Side-chain changes in a minibinder against a Marinospirillum glutathione S-transferase family protein

The target was a glutathione S-transferase family protein from Marinospirillum sp.

Target sequence: MKLYGSLTSPYVRRLRIWLEHTDYEFVALDIFSPEGRKTLEAVSPARKIPLLKLGKDTVYDSRMIFNYLNRKLQRETLDLDDENALTLIDEANQAFVHLFLLSKSGIDVQQDALYFNLQRERISNLMLHLEGMVAAGHFKQWNYPAICLYCLLDWVDFRELDQLDSTPALKDFRDHHLSHEYVKKTDPRLNT

Starting minibinder sequence: MTFAERVFSFLHNNKLSFDEKAEILIAAIKKLQRAIKKADGKERKSLKKQLRHAFDALYYVLV

Predicted structure:
């Protein structure tokens, strides 16, 4: 079983933490070798990481890889509240990544424009909702939804996109999980 | 050395942080985009393939 990914991606990190007790090979920079490029081009339209290879199966997108592996390993039972939480976490993560990449492209994402105002409001609403879920005890177990929330919050801190001062339950949640062995081993700051 | 081989070697450079690699890739991408605007035919197709490789590498080090 081979998981292809980067060392800094929150989407890859979710799977690396979740698979801590599973035998698999993590393939990082060799995705850009001749063999690794063939693998990435085989999923050509997406060209995305994470990517999983297991036998003849090739699976891409972080959430689909989780669903595929969870069916085989039978580790977790997710209810509707868990699935909705994963959707909100993914929406927040995508919005932060898009603003981050726009900023890296030289666009002033703080400007007073319709798109940026809508994204700031959307992010605020998503983060406040996740705040309420943490305060209500939704993420008490260290399961896949909780790991995904951690990876979002820590990536947002890593990229200096939000200090979490307006969401103290999210901030405390992140700080509480910093000590886990596989949280430490997958820290994106180890690559800076 | 091919462009793809240069990207692979560059990403293995342990003397550069991922953020420093990103800055170099952004500059290279801008240069490729300017060259593509001036190119046609087979040269343009080759440069677009190089641009795709550079974008994939940039996403890898940023996200």
């Amino acid at each position: 079983m081979k998981l292809y990914g980067s060392l800094t991606s929150p989407y890859v990190r979710r799977l690396r933490i979740w698979l801590e007790h599973t035998d698999y090979e993590f393939v990082a920079l060799d995705i850009f070798s001749p063999e690794g490029r063939k693998t990435l081009e085989a999923v050509s339209p997406a060209r995305k990481i994470p990517l999983l290879k297991l036998g003849k199966d090739t699976v891409y997108d972080s959430r689909m890889i989780f669903n595929y592996l969870n069916r085989k390993l039978q580790r977790e039972t997710l209810d509707l509240d868990d699935e909705n939480a994963l959707t909100l976490i993914d929406e927040a993560n995508q919005a932060f990544v898009h603003l981050f990449l726009l900023s890296k492209s030289g666009i002033d994402v703080q400007q007073d424009a319709l798109y940026f105002n809508l994204q700031r409001e959307r992010i605020s609403n998503l983060m406040l909702h996740l705040e309420g879920m943490v305060a209500a005890g939704h993420f008490k177990q260290w399961n896949y939804p909780a790991i995904c929330l951690y990876c979002l919050l820590d990536w947002v801190d890593f990229r200096e996109l939000d200090q979490l001062d307006s969401t103290p339950a999210l901030k405390d949640f992140r700080d509480h999980h910093l000590s886990h062995e596989y949280v430490k081993k997958t820290d994106p700051r180890l690559n800076t | 050395m091919t462009f793809a081989e240069r990207v692979f070697s560059f990403l293995h450079n342990n003397k550069l942080s991922f953020d420093e690699k990103a800055e170099i890739l952004i500059a290279a991408i801008k240069k490729l985009q300017r060259a593509i605007k001036k190119a046609d035919g087979k040269e343009r197709k080759s440069l677009k393939k190089q641009l795709r490789h550079a974008f994939d590498a940039l996403y890898y080090v940023l996200v």

All structures were predicted, and each effect was inferred by comparing computed interfaces rather than measured.

The first candidate changed the binder by Val61Ile and Val63Ile, which would probably leave binding about as it was. Both residues kept their backbone hydrogen bonds, and Ile63 lay against the target's Val97 and Leu101 as valine had, suggesting room for slightly larger β-branched side chains. The starting design remained the parent, the best design so far.

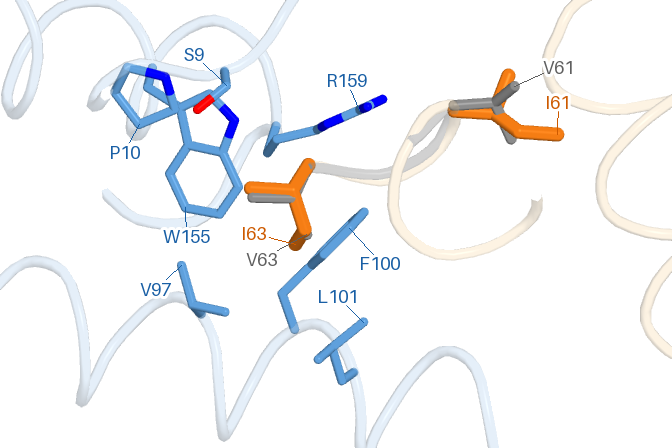
Binder changes Val61Ile and Val63Ile, with old side chains in gray, new ones in orange and target residues, including Val97, Leu101, Trp155 and Arg159, in blue. Dashes in these pictures mark polar contacts in a single prediction; some don't hold up in repeat predictions, and the text doesn't count them.

Leu11Tyr with Leu62Asn weakened predicted binding. In the parent, Leu11 touched the target's Phe32, and Leu62 rested on its Phe100, Leu101 and Lys104. The candidate could not be placed reliably. A polar amide may have suited the latter, largely nonpolar patch poorly, although either change could have been responsible.

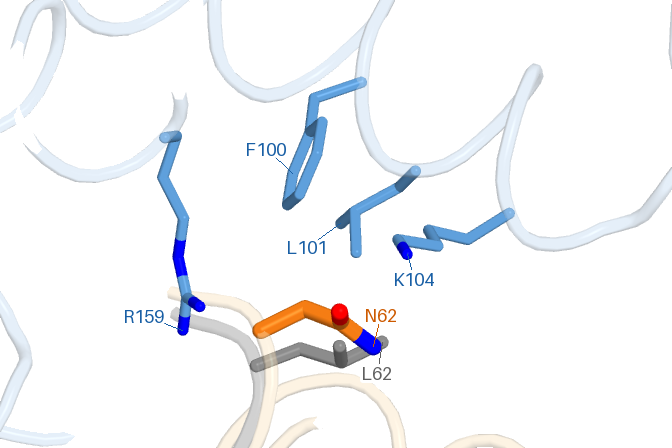
Leu62Asn beside target Phe100, Leu101, Lys104 and Arg159.

In essence, Phe18Trp with Asp56Asn pushed modelled binding downward, and the binder's position became uncertain. Asp56 had formed salt bridges with the target's Arg37 and Arg47, which a neutral amide could not preserve. Tryptophan may also have been too bulky where Phe18 had met target Leu7, Thr8 and Asn191.

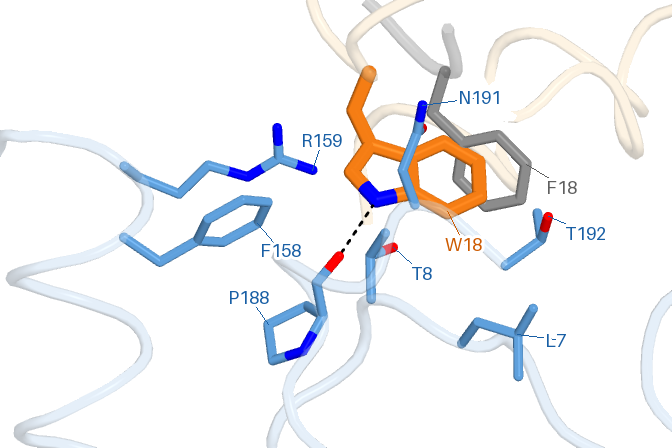
Phe18Trp beside target Leu7, Thr8 and Asn191.

If Phe8Met and Ser17Ala were introduced, binding would probably be little affected. Met8 retained only Phe32 of the target patch that phenylalanine had covered, while Ala17 still touched target Thr192. New contacts, including a hydrogen bond from binder His12 to target Asp30, may have compensated. Neither change was kept.

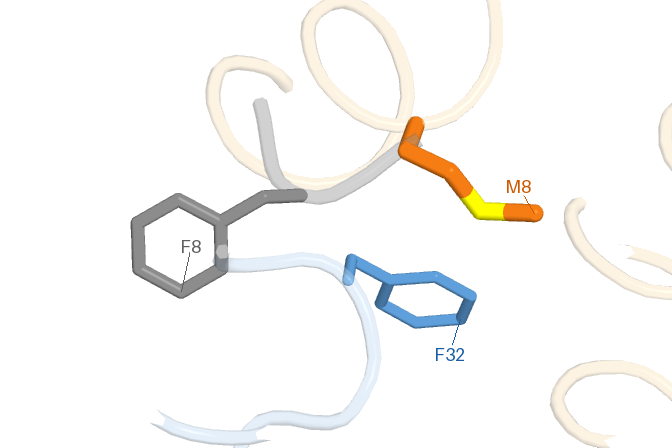
Phe8Met beside target Phe32, with the old binder laid onto the new pose.

Leu11Ile with Tyr60Glu had no clear effect on predicted binding. Ile11 stayed on the target's Phe32. Glu60 gave up much of the tyrosine's packing but reached target Ile31 and hydrogen-bonded to the backbone of target Ile49. The binder shifted, and its Asp19 lost a salt bridge to target Arg159. Gains and losses apparently balanced, and the parent stood.

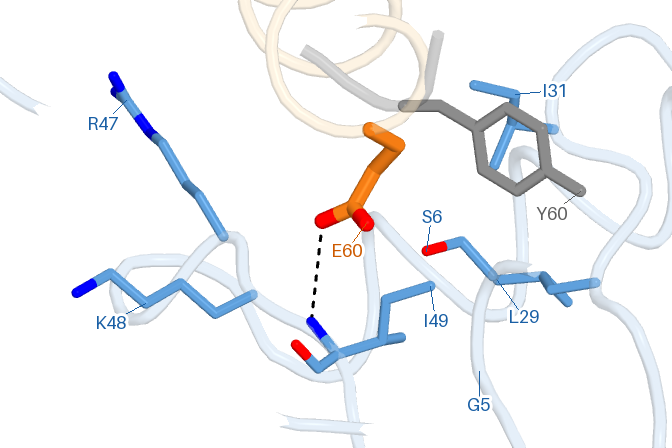
Tyr60Glu beside target Ser6, Leu29, Ile31 and Ile49.

Taken together, Ser17Thr and Val63Trp drove computed binding sharply downward, leaving no dependable model of the complex. The binder's terminal Val63 had fitted against target Val97 and Leu101 while its backbone bonded to target Ser9 and Trp155. A large indole plausibly disrupted this arrangement, though a contribution from Thr17 could not be excluded.

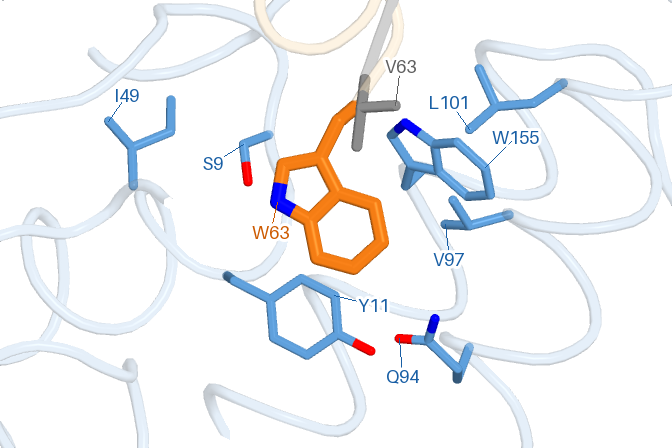
Val63Trp beside target Ser9, Val97, Leu101 and Trp155.

Were Phe18Tyr and Phe55Asn made, binding would be expected to stay about level. Tyr18 kept an aromatic ring against the target's Thr8 and Asn191 and added a hydrogen bond to the latter's backbone, without evident benefit. Binder position 55 made no lasting contact in either form. The pair was not adopted.

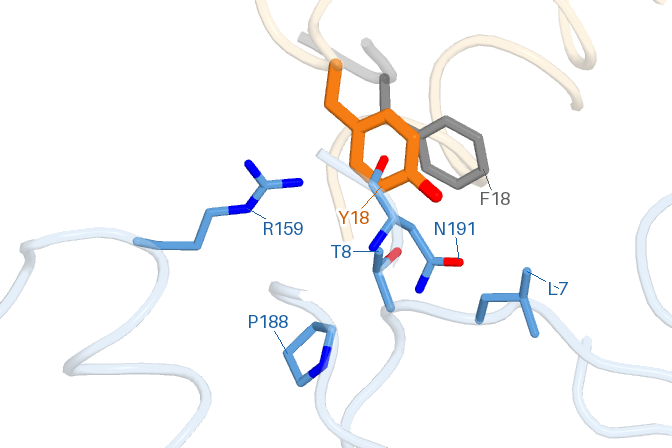
Phe18Tyr beside target Leu7, Thr8 and Asn191.

Phe18Asp with Asp56Glu reduced predicted binding, and no trustworthy pose emerged. Aspartate replaced a ring that had packed against the target with a small charged group, a plausible source of the loss. Glu56 preserved its charge, but its extra length might have disturbed pairing with target Arg37 and Arg47.

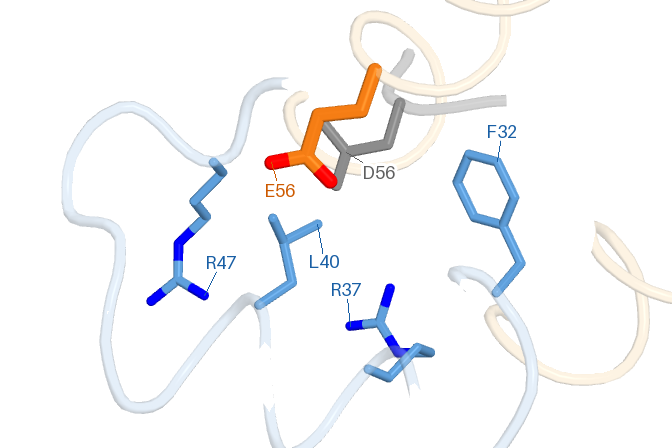
Asp56Glu beside target Arg37 and Arg47.

Overall, Ser17Pro with Asp56Asn moved modelled binding downward, again without a reliable placement. Both candidates carrying Asn56 had now fared worse, consistent with a need for negative charge near the target's arginines. The change was never isolated, however, and proline could have constrained the binder's loop unfavorably.

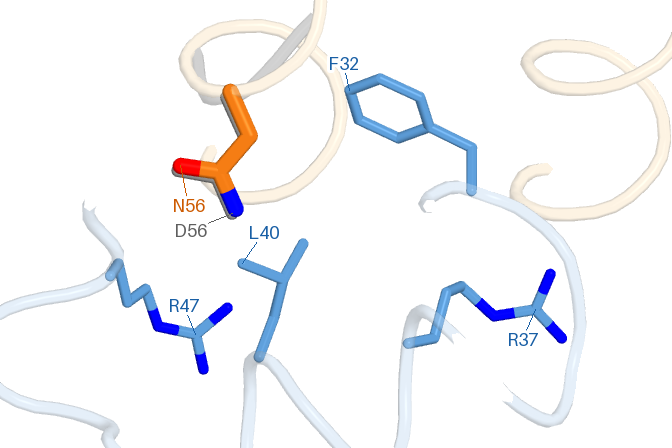
Asp56Asn beside target Phe32, Arg37, Leu40 and Arg47.

With His12Arg and Tyr60Met, binding would probably be improved. Whereas His12 had touched target Leu29, the longer, positively charged Arg12 formed a salt bridge with the target's Asp30 and lay against its Phe32 and Ser33. Flexible, nonpolar Met60 settled among target Leu29, Ile31 and Ile49, with a backbone hydrogen bond to target Thr8. These gains apparently outweighed losses such as the bridge from binder Asp56 to target Arg37. This candidate became the parent.

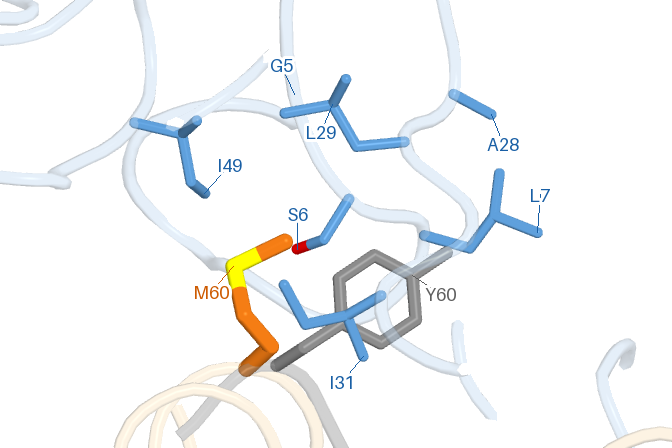
Tyr60Met beside target Leu29, Ile31 and Ile49.

Arg52Tyr with Val63Leu greatly weakened predicted binding, and the binder could not be positioned with confidence. Tyrosine removed the charge through which Arg52 had paired with target Glu41. Leucine, branching farther from the backbone than valine or isoleucine, may also have fitted poorly against target Tyr11, Val97 and Leu101.

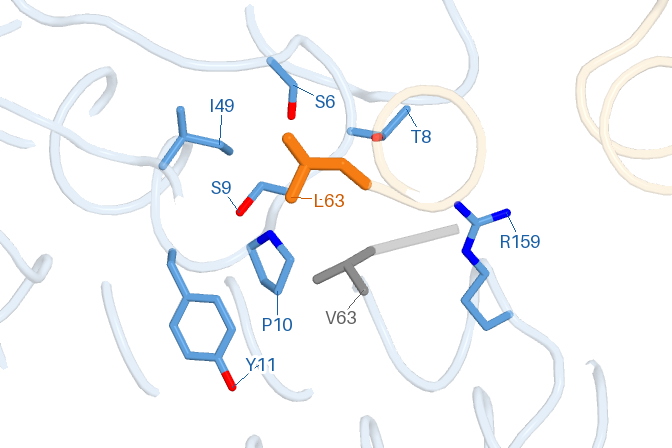
Val63Leu near target Ser9, Pro10 and Tyr11, with the candidate laid onto the earlier design's pose.

In short, Phe18Ile with Val63Ala pushed computed binding downward. Ile18 left the target's Thr8 and Asn191 for its Phe158, Arg159 and Thr192, while Ala63 only grazed the surface and lost the backbone hydrogen bond to target Trp155. The smaller side chains probably filled their sites less well.

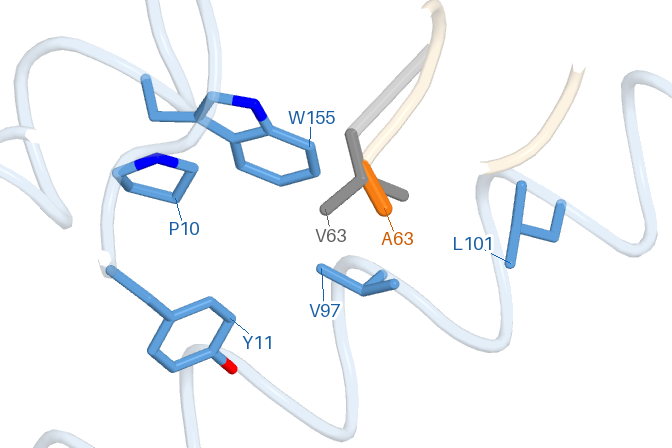
Val63Ala beside target Tyr11, Val97, Leu101 and Trp155.

If Leu11Glu and Phe18Leu were made, binding would probably be compromised. Glu11 no longer engaged the target's Phe32, and Leu18 kept target Asn191 but lost Thr8. The salt bridges from binder Arg12 and Arg52 also disappeared, suggesting that poorer nonpolar packing had loosened the wider interface.

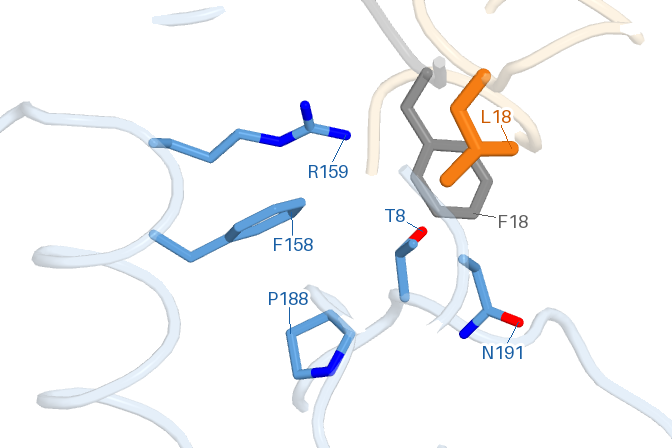
Phe18Leu beside target Thr8 and Asn191.

Phe8Glu with Leu25Ala severely weakened modelled binding and yielded no credible pose. Phe8 had rested on the target's Phe32 and Arg37, whereas Leu25 had only brushed that same phenylalanine. Exchanging the binder's ring for a charge was a likely cause, although shortening Leu25 might have disturbed packing between its own helices.

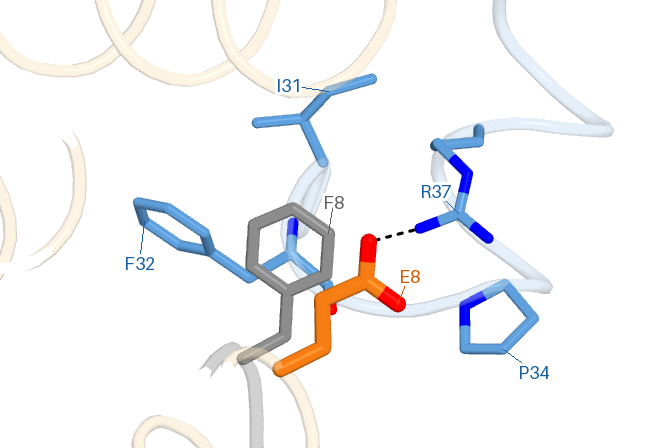
Phe8Glu beside target Phe32 and Arg37.

On balance, Ala4Ile with Lys21Gln pushed predicted binding upward. Position 4 had no stable target contact before or after, Gln21 touched target Phe32 as lysine had, and binder Met60 gained contact with target Ser6. These contacts did not clearly explain the improvement. Both changes passed into the new parent.

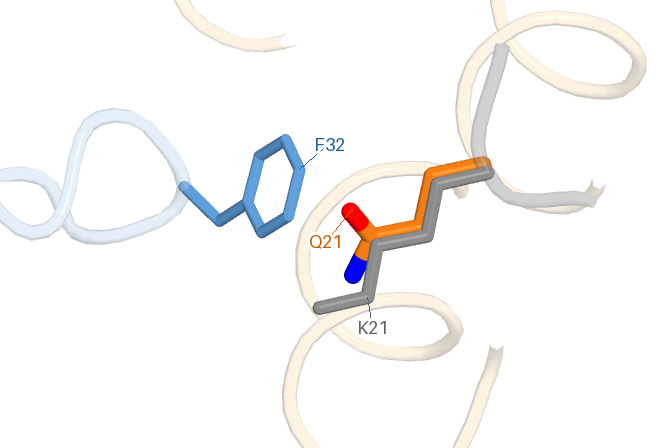
Lys21Gln beside target Phe32.

Were the reversions Gln21Lys and Met60Tyr made, binding would be expected to suffer. Lys21 still met target Phe32. Tyr60 touched more of the target than methionine had, adding Leu29 and Leu40, but lacked the backbone hydrogen bond to target Thr8. The result supported Gln21, Met60 or both, and suggested that broader contact alone was insufficient.

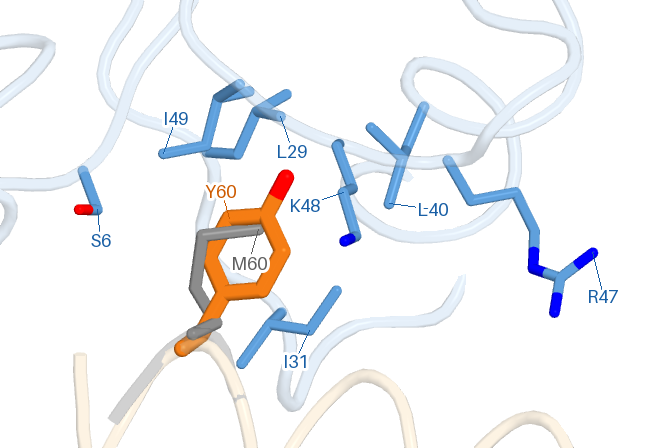
Met60Tyr beside target Ser6, Leu29, Ile31, Leu40 and Ile49.

Ser9Thr with Phe55Asn improved computed binding, and this candidate became the parent. The contacts offered no explanation: neither position engaged the target steadily, binder Asp56 approached the like-charged target Glu41, and binder Val63 lost its hydrogen bond to target Trp155. Phe55Asn had earlier been part of a neutral pair on a different parent, so neither change could be credited alone.

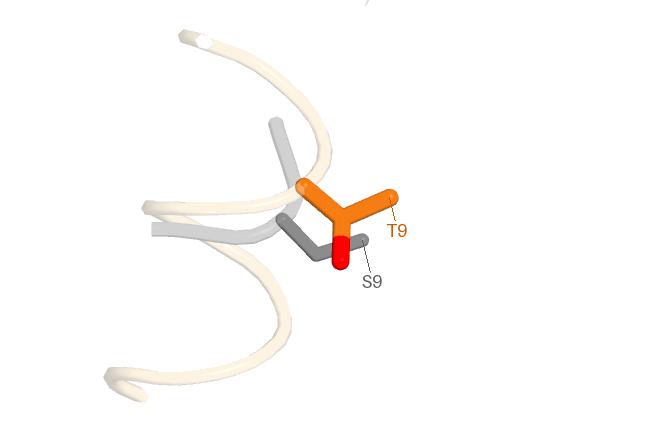
Ser9Thr, with no target residue near enough to be drawn.

Put simply, Arg52Glu with Ala57Phe sent predicted binding steeply downward. Glu52 lost the arginine's salt bridge to target Glu41, which may now have repelled it. Phe57 reached the target's Arg37 and Leu40 but left its Phe32, while binder Met60 lost its hydrogen bond to target Thr8. Charge reversal, crowding or both could have been responsible.

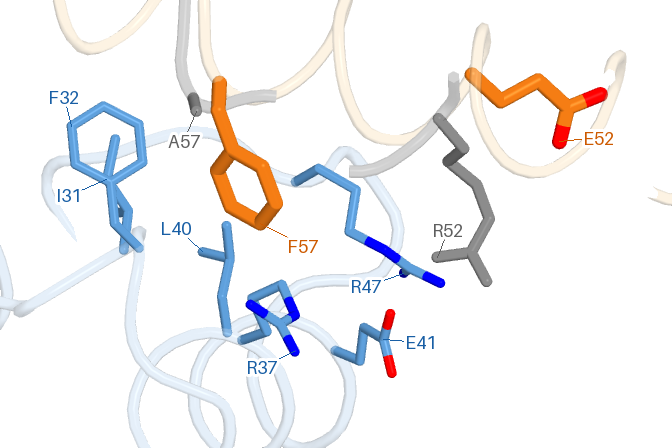
Arg52Glu and Ala57Phe beside target Ile31, Arg37, Leu40, Glu41 and Arg47.

The best design carried Ala4Ile, Ser9Thr, His12Arg, Lys21Gln, Phe55Asn and Tyr60Met. It was predicted to bind far better than the starting design, through a confidently modelled interface.

Final sequence: MTFIERVFTFLRNNKLSFDEQAEILIAAIKKLQRAIKKADGKERKSLKKQLRHANDALYMVLV

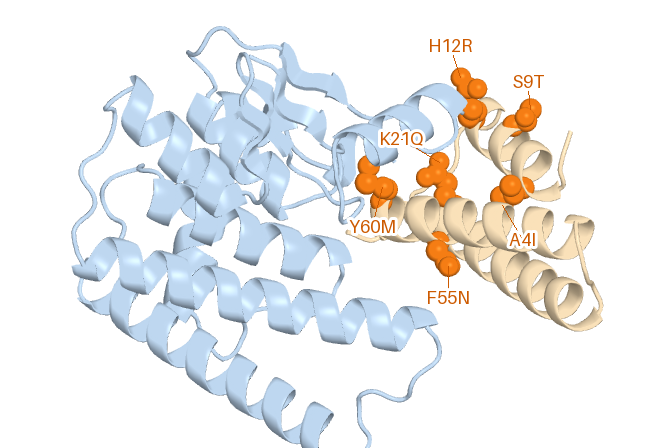
The whole final complex, with the target in pale blue, the binder in pale orange and side chains that differ from the start as orange spheres.

The predictions favored a binder that surrounded the target's Phe32 with largely nonpolar packing, supplied by Phe8, Leu11, Ala57 and Val61 alongside Gln21. They also favored a phenylalanine-sized aromatic ring at position 18 against target Thr8 and Asn191, methionine at 60 against target Ile31 and Ile49, and leucine at 62 with valine or isoleucine at 63 against the target helix bearing Val97 and Leu101. Backbone hydrogen bonds anchored this end of the binder to target Thr8, Ser9 and Arg159. Complementary charges completed the interface, with binder Arg12, Asp19, Arg52 and Asp56 pairing with target Asp30, Arg159, Glu41 and Arg47, respectively.

Because changes came in pairs, individual preferences remained inferences. Within that limit, the predictions argued against acidic residues at binder positions 8, 11 and 18, against replacing Arg52 or Asp56, and against a bulky residue at 57, a polar one at 62, or alanine, leucine or tryptophan at 63.